# Nanobody design against a cyanobacterial DUF302 protein

## The starting design and how it sat

The starting design was a 123-residue nanobody (VHH) that lay with its CDR3 along a strand of the target, a DUF302 domain-containing protein from Cyanophyceae. All structures and outcomes here were predicted by computation, and none was tested in an experiment.

Target sequence: MATAILFCGTIATVNVPVAAQSSMTETGLIQVSSEFSVEETSDRLAALFAERRLNVFARIDHAQNAASVGKDLRPTTLFIFGNPAVGTPLMQCNQSVAIDLPQKMLVWQDADDQVWLTYNDPQYLNARHDLTGCEMVIDRIGQVLGDIAQQATQD

Starting nanobody: QVQLQESGGGLVQAGSSLRLACAATGSGIRDFTMGWYRQAPGKQRGMVAIISITGRTKYADSVKGRFTISRDNAKNTVYLQMNSLKPEDTATYYCHALPRVQIGTSGGRIDYWGQGTQVTVSS

Computed backbone of the complex, before any changes:
């Protein structure tokens, strides 16, 4: 009778819209492999932000910061970017999403020398902050971020 | 999910040629970066050749000018043409597939490997 408790969470509720593959959605990350170095990917990304009139609030070189305290880190550059026309509709839907704004894109090299452009899936923001009713805005943001990521990572 | 099966390995004399093939099943390879890696006994697995989704190639210095990677997305297959083989090319050769876009990874990456095919080059 007590052993049935371990089984109760697995049956019909697993196929709810949240998807049975919780490990796939729990990270909330989208990664796109780049054909270019971290430096070149970062320069392409910065140019795309300027072209699309997205403000870059910060460009953080985590590897340089690590070196300043005597530690090694493979190339890792964070962009914090956005504009109020994009972020405000999300915050009007649920103000708590502001903790995850402005949007961020990370350009980094893994241990196998593969370069990645990584960002938060807008659907992660929806799941975290319950942005019900803002699905069209979330989808549009996802499309824009995906297009930027593709253009920054390949010709 | 993709499964990768290598073929075309064997024992050959130095100076000979071999053509490796990697057949993919379960998914099309159009949006994958494909590659060949090799591992000799006691060594770490190392890159031999990579071909991107747009057809750009990269080679290890030790094989430039002798090896050619190609892809045929319609046949779901990647090839490695190996010319002017040397005893130093002796290794197990692995096909590798890396999806360009990965969603929901936990700070790692998702990639796929074949079982490997042995290439032995005798002097």
């Amino acid at each position: 009778m007590a052993t049935a408790i371990l089984f109760c969470g697995t049956i019909a509720t697993v196929n709810v819209p949240v998807a049975a593959q919780s490990s796939m959605t729990e990270t909330g990350l989208i990664q796109v492999s780049s054909e270019f170095s971290v430096e070149e990917t970062s320069d392409r990304l910065a140019a795309l932000f300027a072209e699309r009139r997205l403000n870059v609030f910060a460009r953080i070189d985590h590897a340089q910061n690590a070196a300043s305290v005597g530690k090694d880190l493979r190339p890792t550059t964070l962009f914090i970017f956005g504009n109020p026309a994009v972020g405000t509709p999300l915050m009007q839907c649920n103000q708590s999403v502001a903790i995850d704004l402005p949007q961020k894109m990370l350009v980094w090299q893994d241990a196998d020398d593969q370069v990645w452009l990584t960002y938060n899936d807008p659907q992660y923001l929806n799941a975290r902050h319950d942005l019900t009713g803002c699905e069209m805005v979330i989808d549009r943001i996802g499309q824009v971020l995906g297009d930027i990521a593709q253009q920054a990572t390949q010709d | 999910q993709v499964q990768l099966q290598e073929s075309g390995g064997g024992l050959v004399q130095a100076g000979s040629s071999l053509r490796l093939a990697c057949a993919a099943t379960g998914s099309g390879i159009r949006d994958f970066t494909m590659g060949w890696y090799r591992q000799a006994p006691g060594k770490q697995r190392g890159m031999v050749a990579i071909i991107s989704i747009t057809g750009r190639t990269k080679y290890a210095d030790s094989v430039k000018g002798r090896f050619t990677i190609s892809r045929d997305n319609a046949k779901n297959t990647v090839y490695l043409q190996m010319n002017s083989l040397k005893p130093e090319d002796t290794a197990t050769y692995y096909c590798h597939a890396l999806p360009r876009v990965q969603i929901g990874t936990s700070g790692g990456r998702i990639d796929y490997w074949g079982q490997g095919t042995q290439v032995t080059v005798s002097s």

Residues are numbered sequentially along each chain, not by an antibody scheme.

In CDR3, Arg100, Gln102 and Gly104 paired backbone to backbone with target Ser33, Gln31 and Leu29. Between them, Val101 and Ile103 rested on target Val32 and Ile30. Binder Leu98, Gln102 and Arg109 gathered around target Trp116, and Arg109 also formed salt bridges with target Asp110 and Asp112. In CDR2, Ser52, Thr54 and Arg56 met target Glu35, with Arg56 also reaching target Asp155.

Each step was made on the best design so far and compared with it.

## The CDR3 strand and its flanks

Step 1 introduced T54D and I103L, and predicted binding weakened. Binder Thr54 had hydrogen-bonded to target Glu35, whereas aspartate put a negative charge beside that carboxylate. Binder Leu103 only grazed target Ile30, on which isoleucine had rested. Charge repulsion and looser packing were both plausible costs, but their shares could not be separated. Neither mutation was kept.

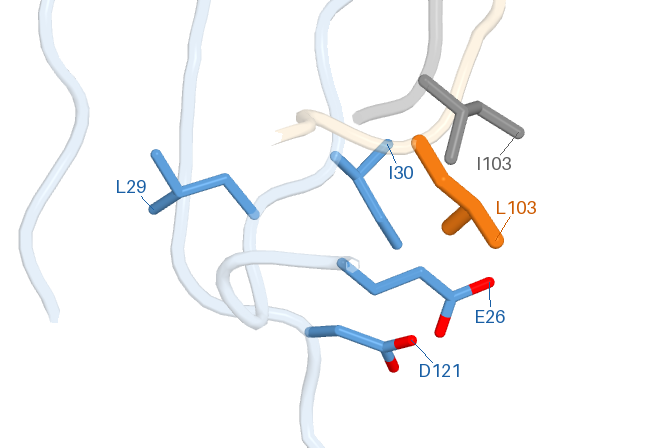
I103L near target Glu26, Leu29, Ile30 and Asp121, with the old side chain in gray, the new one in orange and target residues in blue. Throughout, dashed lines are the polar contacts of just the one model drawn; the text goes by what most predictions agree on, which may be fewer bonds.

In step 2, the G104P variant was predicted to bind about as well as the starting design. Proline has no backbone NH, and the pairing with target Leu29 disappeared, but its ring lay against target Leu29 and Gln31 while the hydrogen bond to Thr27 remained. The new packing may have offset the lost bonding. Glycine stayed.

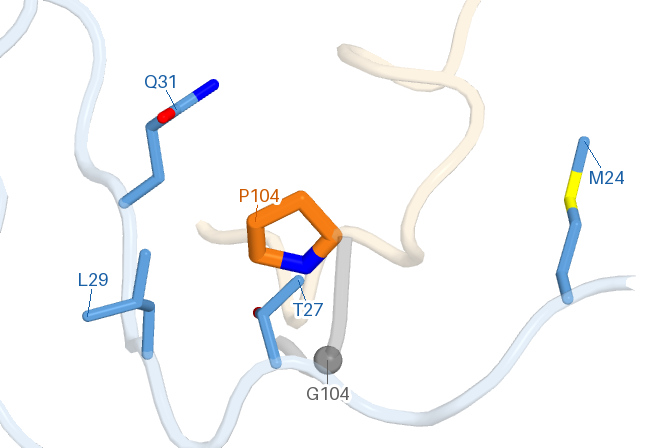
G104P among target Met24, Thr27, Leu29 and Gln31.

In step 3, the L98I variant's computed affinity was lower than that of the starting design. Isoleucine still met target Trp116 but lost leucine's contact with Gln114. Farther off, binder Ser52 left target Glu35, and binder Arg56 traded its salt bridge with that residue for a hydrogen bond to its backbone. These changes did not establish a cause. The mutation was dropped.

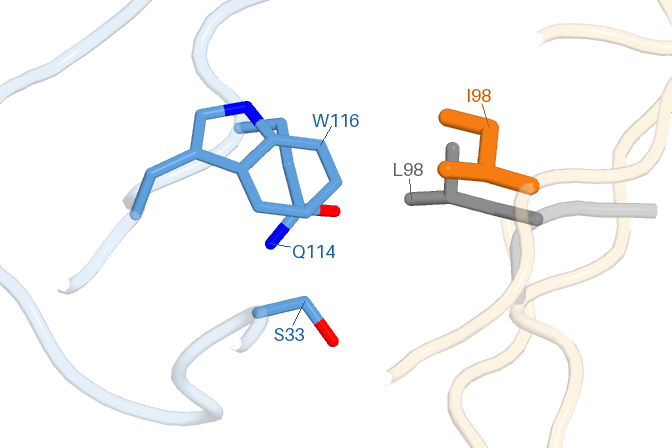
L98I beside target Ser33, Gln114 and Trp116.

Under L98I and R100N together, in step 4, modelled affinity moved downward. Binder Ile98 again lacked the contact with target Gln114. Binder Asn100 kept the backbone pairing with target Ser33 and added hydrogen bonds to Ser33 and Gln154, but gave up arginine's packing against Val32. Since L98I had been unfavorable alone, the effect of asparagine remained unclear. Both were discarded.

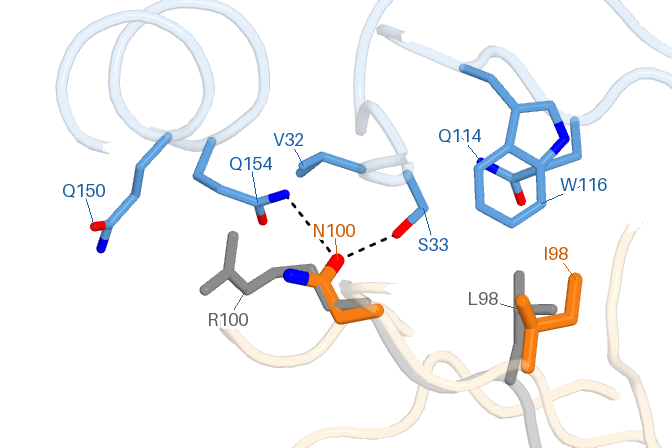
R100N and L98I with target Val32, Ser33, Gln114, Trp116 and Gln154.

Once Q102I was in the sequence, in step 5, predicted affinity was far lower. Binder Gln102 had sat in the middle of the paired strand, its backbone bonded to target Gln31 and its side chain against Trp116. The variant could not be placed reliably on the target, so its contacts were unknown. The site may need glutamine's reach or polarity, and glutamine was retained.

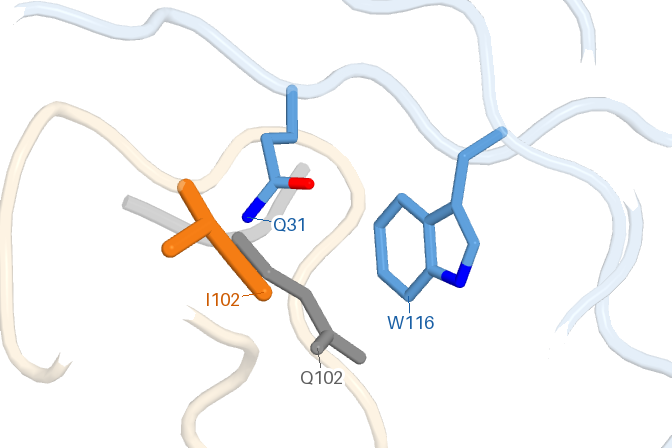
Q102I with target Gln31 and Trp116.

## Around target Trp116, Glu35 and Gln154

When step 6 introduced L98T, predicted binding improved. The smaller threonine lost target Gln114 and only brushed Trp116, while binder framework Tyr37 gained packing and a hydrogen bond with target Asp112. The Ser52 contact and Arg56 salt bridge to target Glu35 were lost just as with L98I, so those losses could hardly explain the earlier result. Threonine and isoleucine both branch at the beta carbon, which suggested that smaller size or polarity made the difference, perhaps by letting the framework approach. L98T was carried forward.

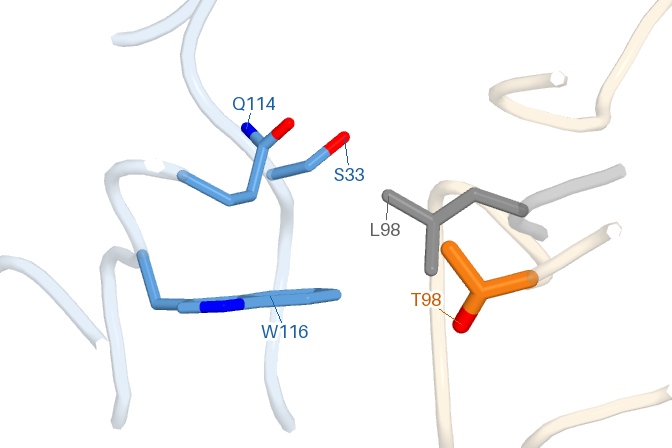
L98T beside target Ser33, Gln114 and Trp116.

In step 7, the T54Y variant was expected to bind far less avidly than the best design so far. Tyrosine lay against target Glu35 and Gln154 and hydrogen-bonded to the latter, but threonine's hydrogen bond to Glu35 was gone. A short hydroxyl side chain probably suited that carboxylate better than a bulky ring holding its hydroxyl farther out. Binder Thr54 stayed.

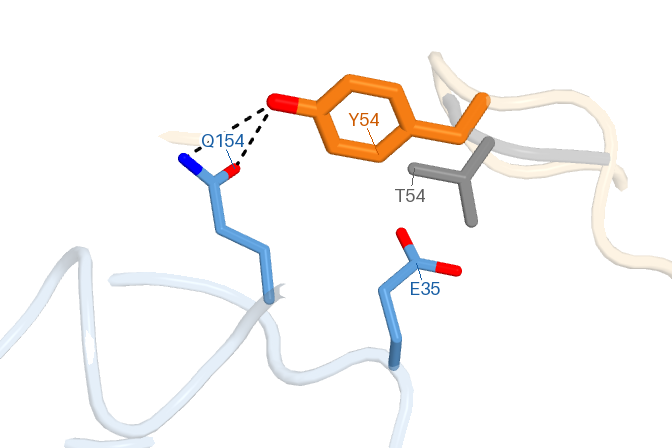
T54Y with target Glu35 and Gln154.

In step 8, the variant with I53F and S106Q had about the same computed affinity as the best design so far. Binder Phe53 settled against target Gln154, which isoleucine had hardly reached. Binder Gln106 gained packing and a backbone hydrogen bond with target Thr27, where serine had lacked a stable partner. Meanwhile binder Arg100 lost contacts with target Thr153 and Gln154, possibly cancelling the gains. Neither mutation was kept.

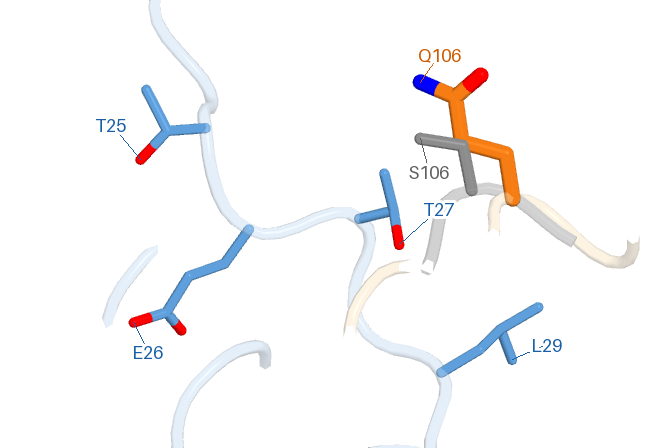
S106Q near target Thr25, Glu26, Thr27 and Leu29.

## Along target Thr25 to Ser33

Under I103R and T105R, in step 9, modelled affinity moved upward. Binder Arg103 preserved the contact with target Ile30, as arginine's long aliphatic stem allows. Binder Arg105 reached target Thr25, whereas threonine had only skimmed Gly28, Leu29 and Gln31. The backbone of binder Gly107 also gained a hydrogen bond to target Gln31. Positive charge may have suited this acidic surface, though the step did not show which arginine mattered. Both joined L98T.

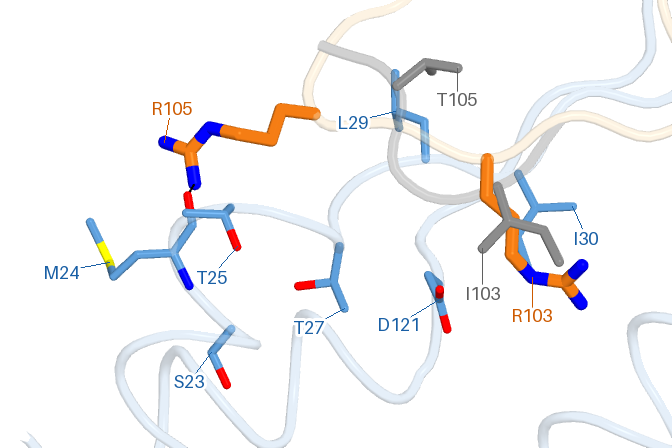
I103R and T105R near target Thr25, Thr27, Leu29, Ile30 and Asp121, with the old binder laid onto the new pose.

Once V101N and G108Q were in place, in step 10, predicted affinity was far lower. Binder Val101 had made a hydrophobic contact with target Val32, and the backbone of binder Gly108 had hydrogen-bonded to target Gln31. No dependable arrangement emerged for the variant. Asparagine may have spoiled the nonpolar contact, or the loop may have needed glycine's flexibility, but neither mutation was tried alone. Both were dropped.

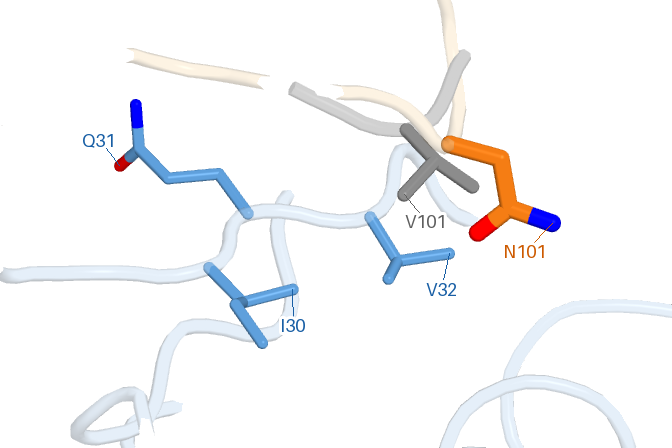
V101N with target Ile30, Gln31 and Val32, with the variant laid onto the earlier design's pose.

When step 11 introduced R100H and G104P, predicted binding improved. Binder His100 kept the backbone pairing with target Ser33 and the packing against Gln154. It exchanged arginine's hydrogen bonds to target Thr153 and Gln154 for new ones to Ser33 and Gln150, a role suited to a compact ring that can both donate and accept. Binder Pro104 replaced the backbone pairing to target Leu29 with packing against Leu29 and Gln31 and a backbone hydrogen bond to Thr27.

Elsewhere, binder Thr33 gained a hydrogen bond to target Ser33, and binder Arg45 a salt bridge with target Asp112. G104P had been neutral in step 2, which hinted at histidine or the combination, but the surrounding sequence had since changed. Both mutations were carried forward.

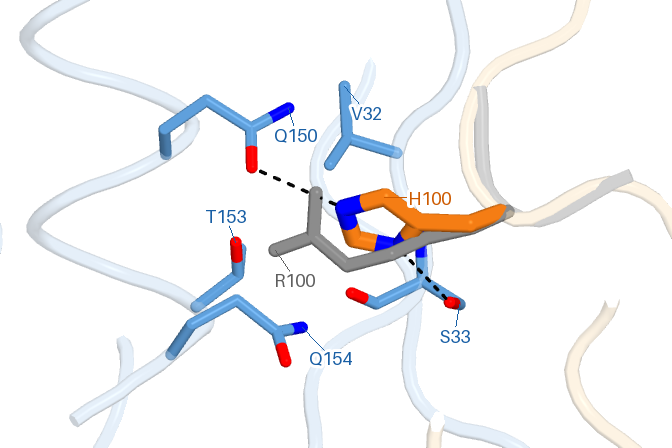
R100H among target Val32, Ser33, Gln150, Thr153 and Gln154.

## The CDR3 tip and the acidic patches

In step 12, the variant with P104W and S106K was expected to bind less avidly than the best design so far. Binder Trp104 paired its backbone with target Thr27 and Leu29 and extended proline's packing to target Thr27 and Trp108. Binder Lys106 kept serine's backbone pairing with target Thr25. The contacts grew richer, so they did not explain the decline. Neither mutation was kept.

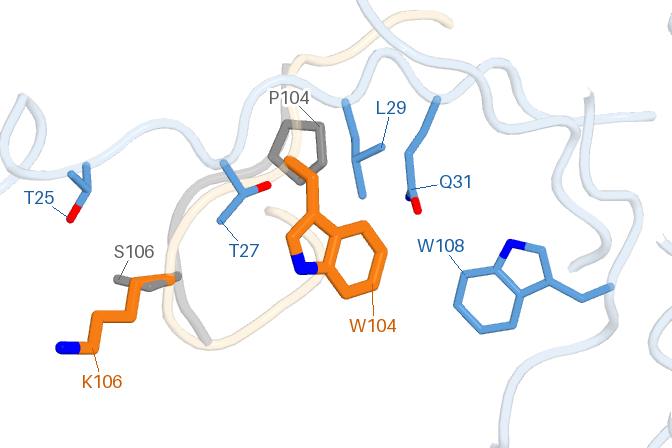
P104W and S106K with target Thr25, Thr27, Leu29, Gln31 and Trp108.

In step 13, the computed affinity of the variant with R56Y and S106Y was lower. Binder Tyr56 still touched target Glu35 but lost arginine's salt bridges to Glu35 and Asp155 and its contact with Phe36. Binder Tyr106 held the backbone pairing with target Thr25 and added packing against Thr25 and Thr27. Removing a positive charge from two carboxylates seemed the likelier cost, although it was not isolated. The pair was discarded.

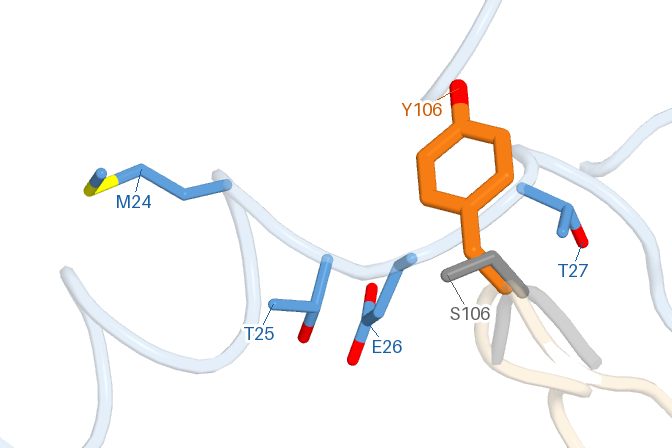
S106Y beside target Met24, Thr25, Glu26 and Thr27.

Under P104D, in step 14, modelled affinity moved sharply downward. Proline's packing against target Leu29 and Gln31 and its backbone bond to Thr27 vanished, leaving aspartate in glancing contact with target Glu26 and Thr27. A carboxylate is costly to bury against leucine and may also have been repelled by Glu26, problems that neither glycine nor proline posed. Binder Pro104 stayed.

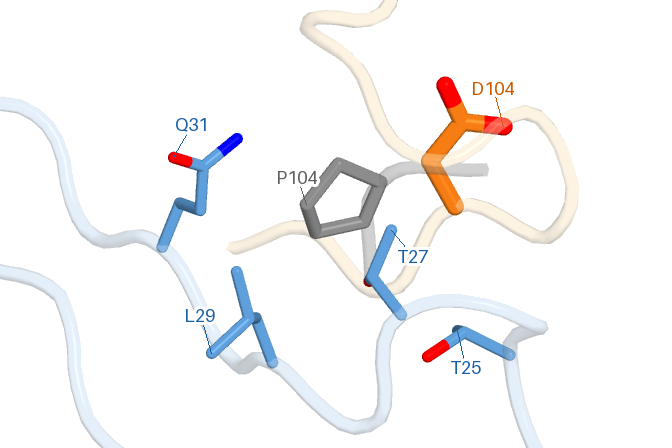
P104D with target Thr25, Thr27, Leu29 and Gln31.

Once R103I had restored the original residue, in step 15, predicted affinity was lower. In the best design so far, binder Arg103 both lay against target Ile30 and formed a salt bridge with Asp121. Isoleucine did neither and only grazed target Leu29. This single reversal supported a contribution from Arg103 itself, probably because it combined a nonpolar stem with a charged tip. Arginine was retained.

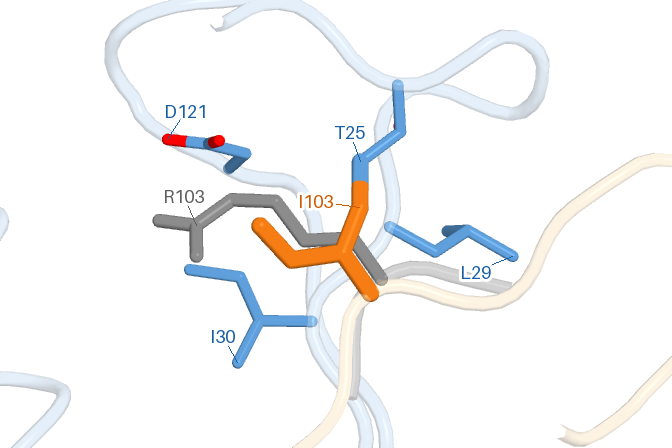
R103I near target Thr25, Leu29, Ile30 and Asp121.

When step 16 introduced R105Q, predicted binding stayed about the same. Glutamine leaned on target Thr25 as arginine had, which suggested that binder position 105 did not need a positive charge. The mutation was not adopted.

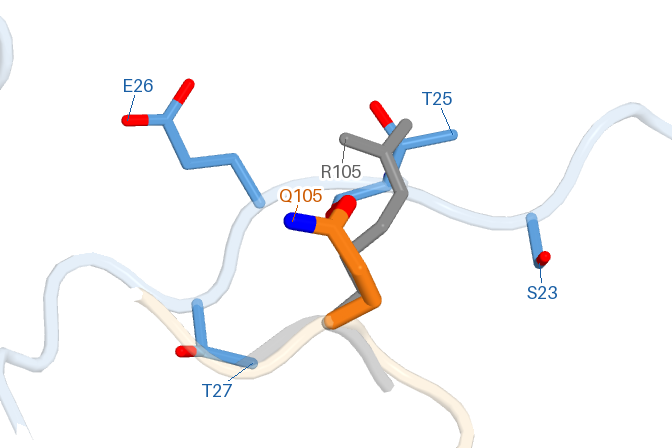
R105Q with target Ser23, Thr25, Glu26 and Thr27.

In step 17, the R105K variant was expected to bind about as well as the best design so far. Lysine kept the charge but made only faint contact with target Thr25, Glu26 and Thr27. Arginine's packing against Thr25 therefore seemed to matter little as well. Binder Arg105 remained.

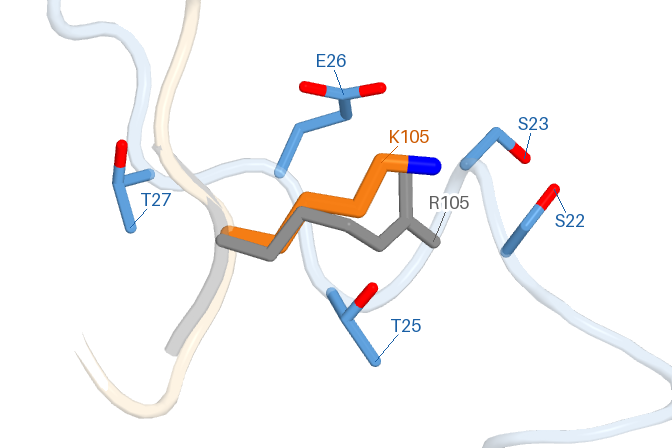
R105K with target Ser22, Ser23, Thr25, Glu26 and Thr27.

In step 18, the computed affinity of the variant with S106D and R109G was far lower. Binder Asp106 lost the backbone pairing with target Thr25. Binder Gly109 gave up arginine's salt bridges to target Asp110 and Asp112 and its packing against Asp112 and Trp116, and merely brushed Gln21 and Ser22. The nanobody shifted, and the bridge from binder Arg103 to target Asp121 broke. Losing the arginine anchor was a plausible cause, but the added negative charge could also have contributed. Neither mutation was kept.

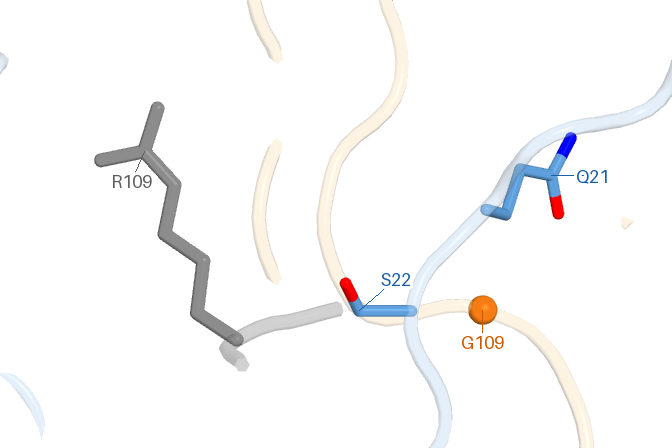
R109G with target Gln21 and Ser22, with the old binder laid onto the new pose.

## The whole interface

The best design overall came from step 11 and carried L98T, R100H, I103R, G104P and T105R. It was predicted to bind far better than the starting design, and its interface was modelled with confidence.

Final nanobody: QVQLQESGGGLVQAGSSLRLACAATGSGIRDFTMGWYRQAPGKQRGMVAIISITGRTKYADSVKGRFTISRDNAKNTVYLQMNSLKPEDTATYYCHATPHVQRPRSGGRIDYWGQGTQVTVSS

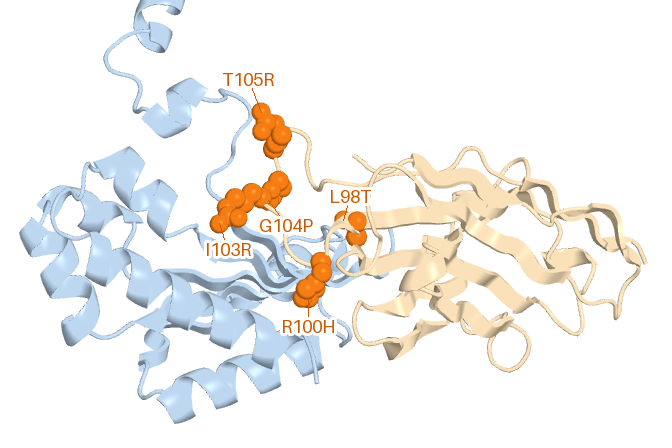
The final complex, with the target in pale blue, the binder in pale orange and the side chains that differ from the start as orange spheres.

## What the target wanted from a binder

The predictions favored a CDR3 paired through its backbone with target Ser33 and Gln31, carrying hydrogen-bonding His100, nonpolar Val101 and Gln102 against target Trp116. They favored a long, positive side chain at binder position 103, spanning target Ile30 and Asp121, and a compact, uncharged proline or glycine at 104. Small, polar threonine did best at binder position 98, while 105 accepted arginine, glutamine or lysine.

Around that strand, the favored design met the target's acidic groups with positive charges and hydrogen-bond donors. Binder Ser52, Thr54 and Arg56 surrounded target Glu35, and binder Arg109 bridged target Asp110 and Asp112, supported at Asp112 by framework Tyr37 and Arg45.

The predictions argued against isoleucine at binder positions 98 and 102, a return to isoleucine at 103, tyrosine at 54 and aspartate at 104. Less certainly, because the mutations came in pairs, they disfavored removing Arg56 or Arg109, placing acids at 54 or 106, putting tryptophan at 104, and replacing Val101 and Gly108. Extra contacts from large aromatic side chains brought no predicted gain in any variant that carried them.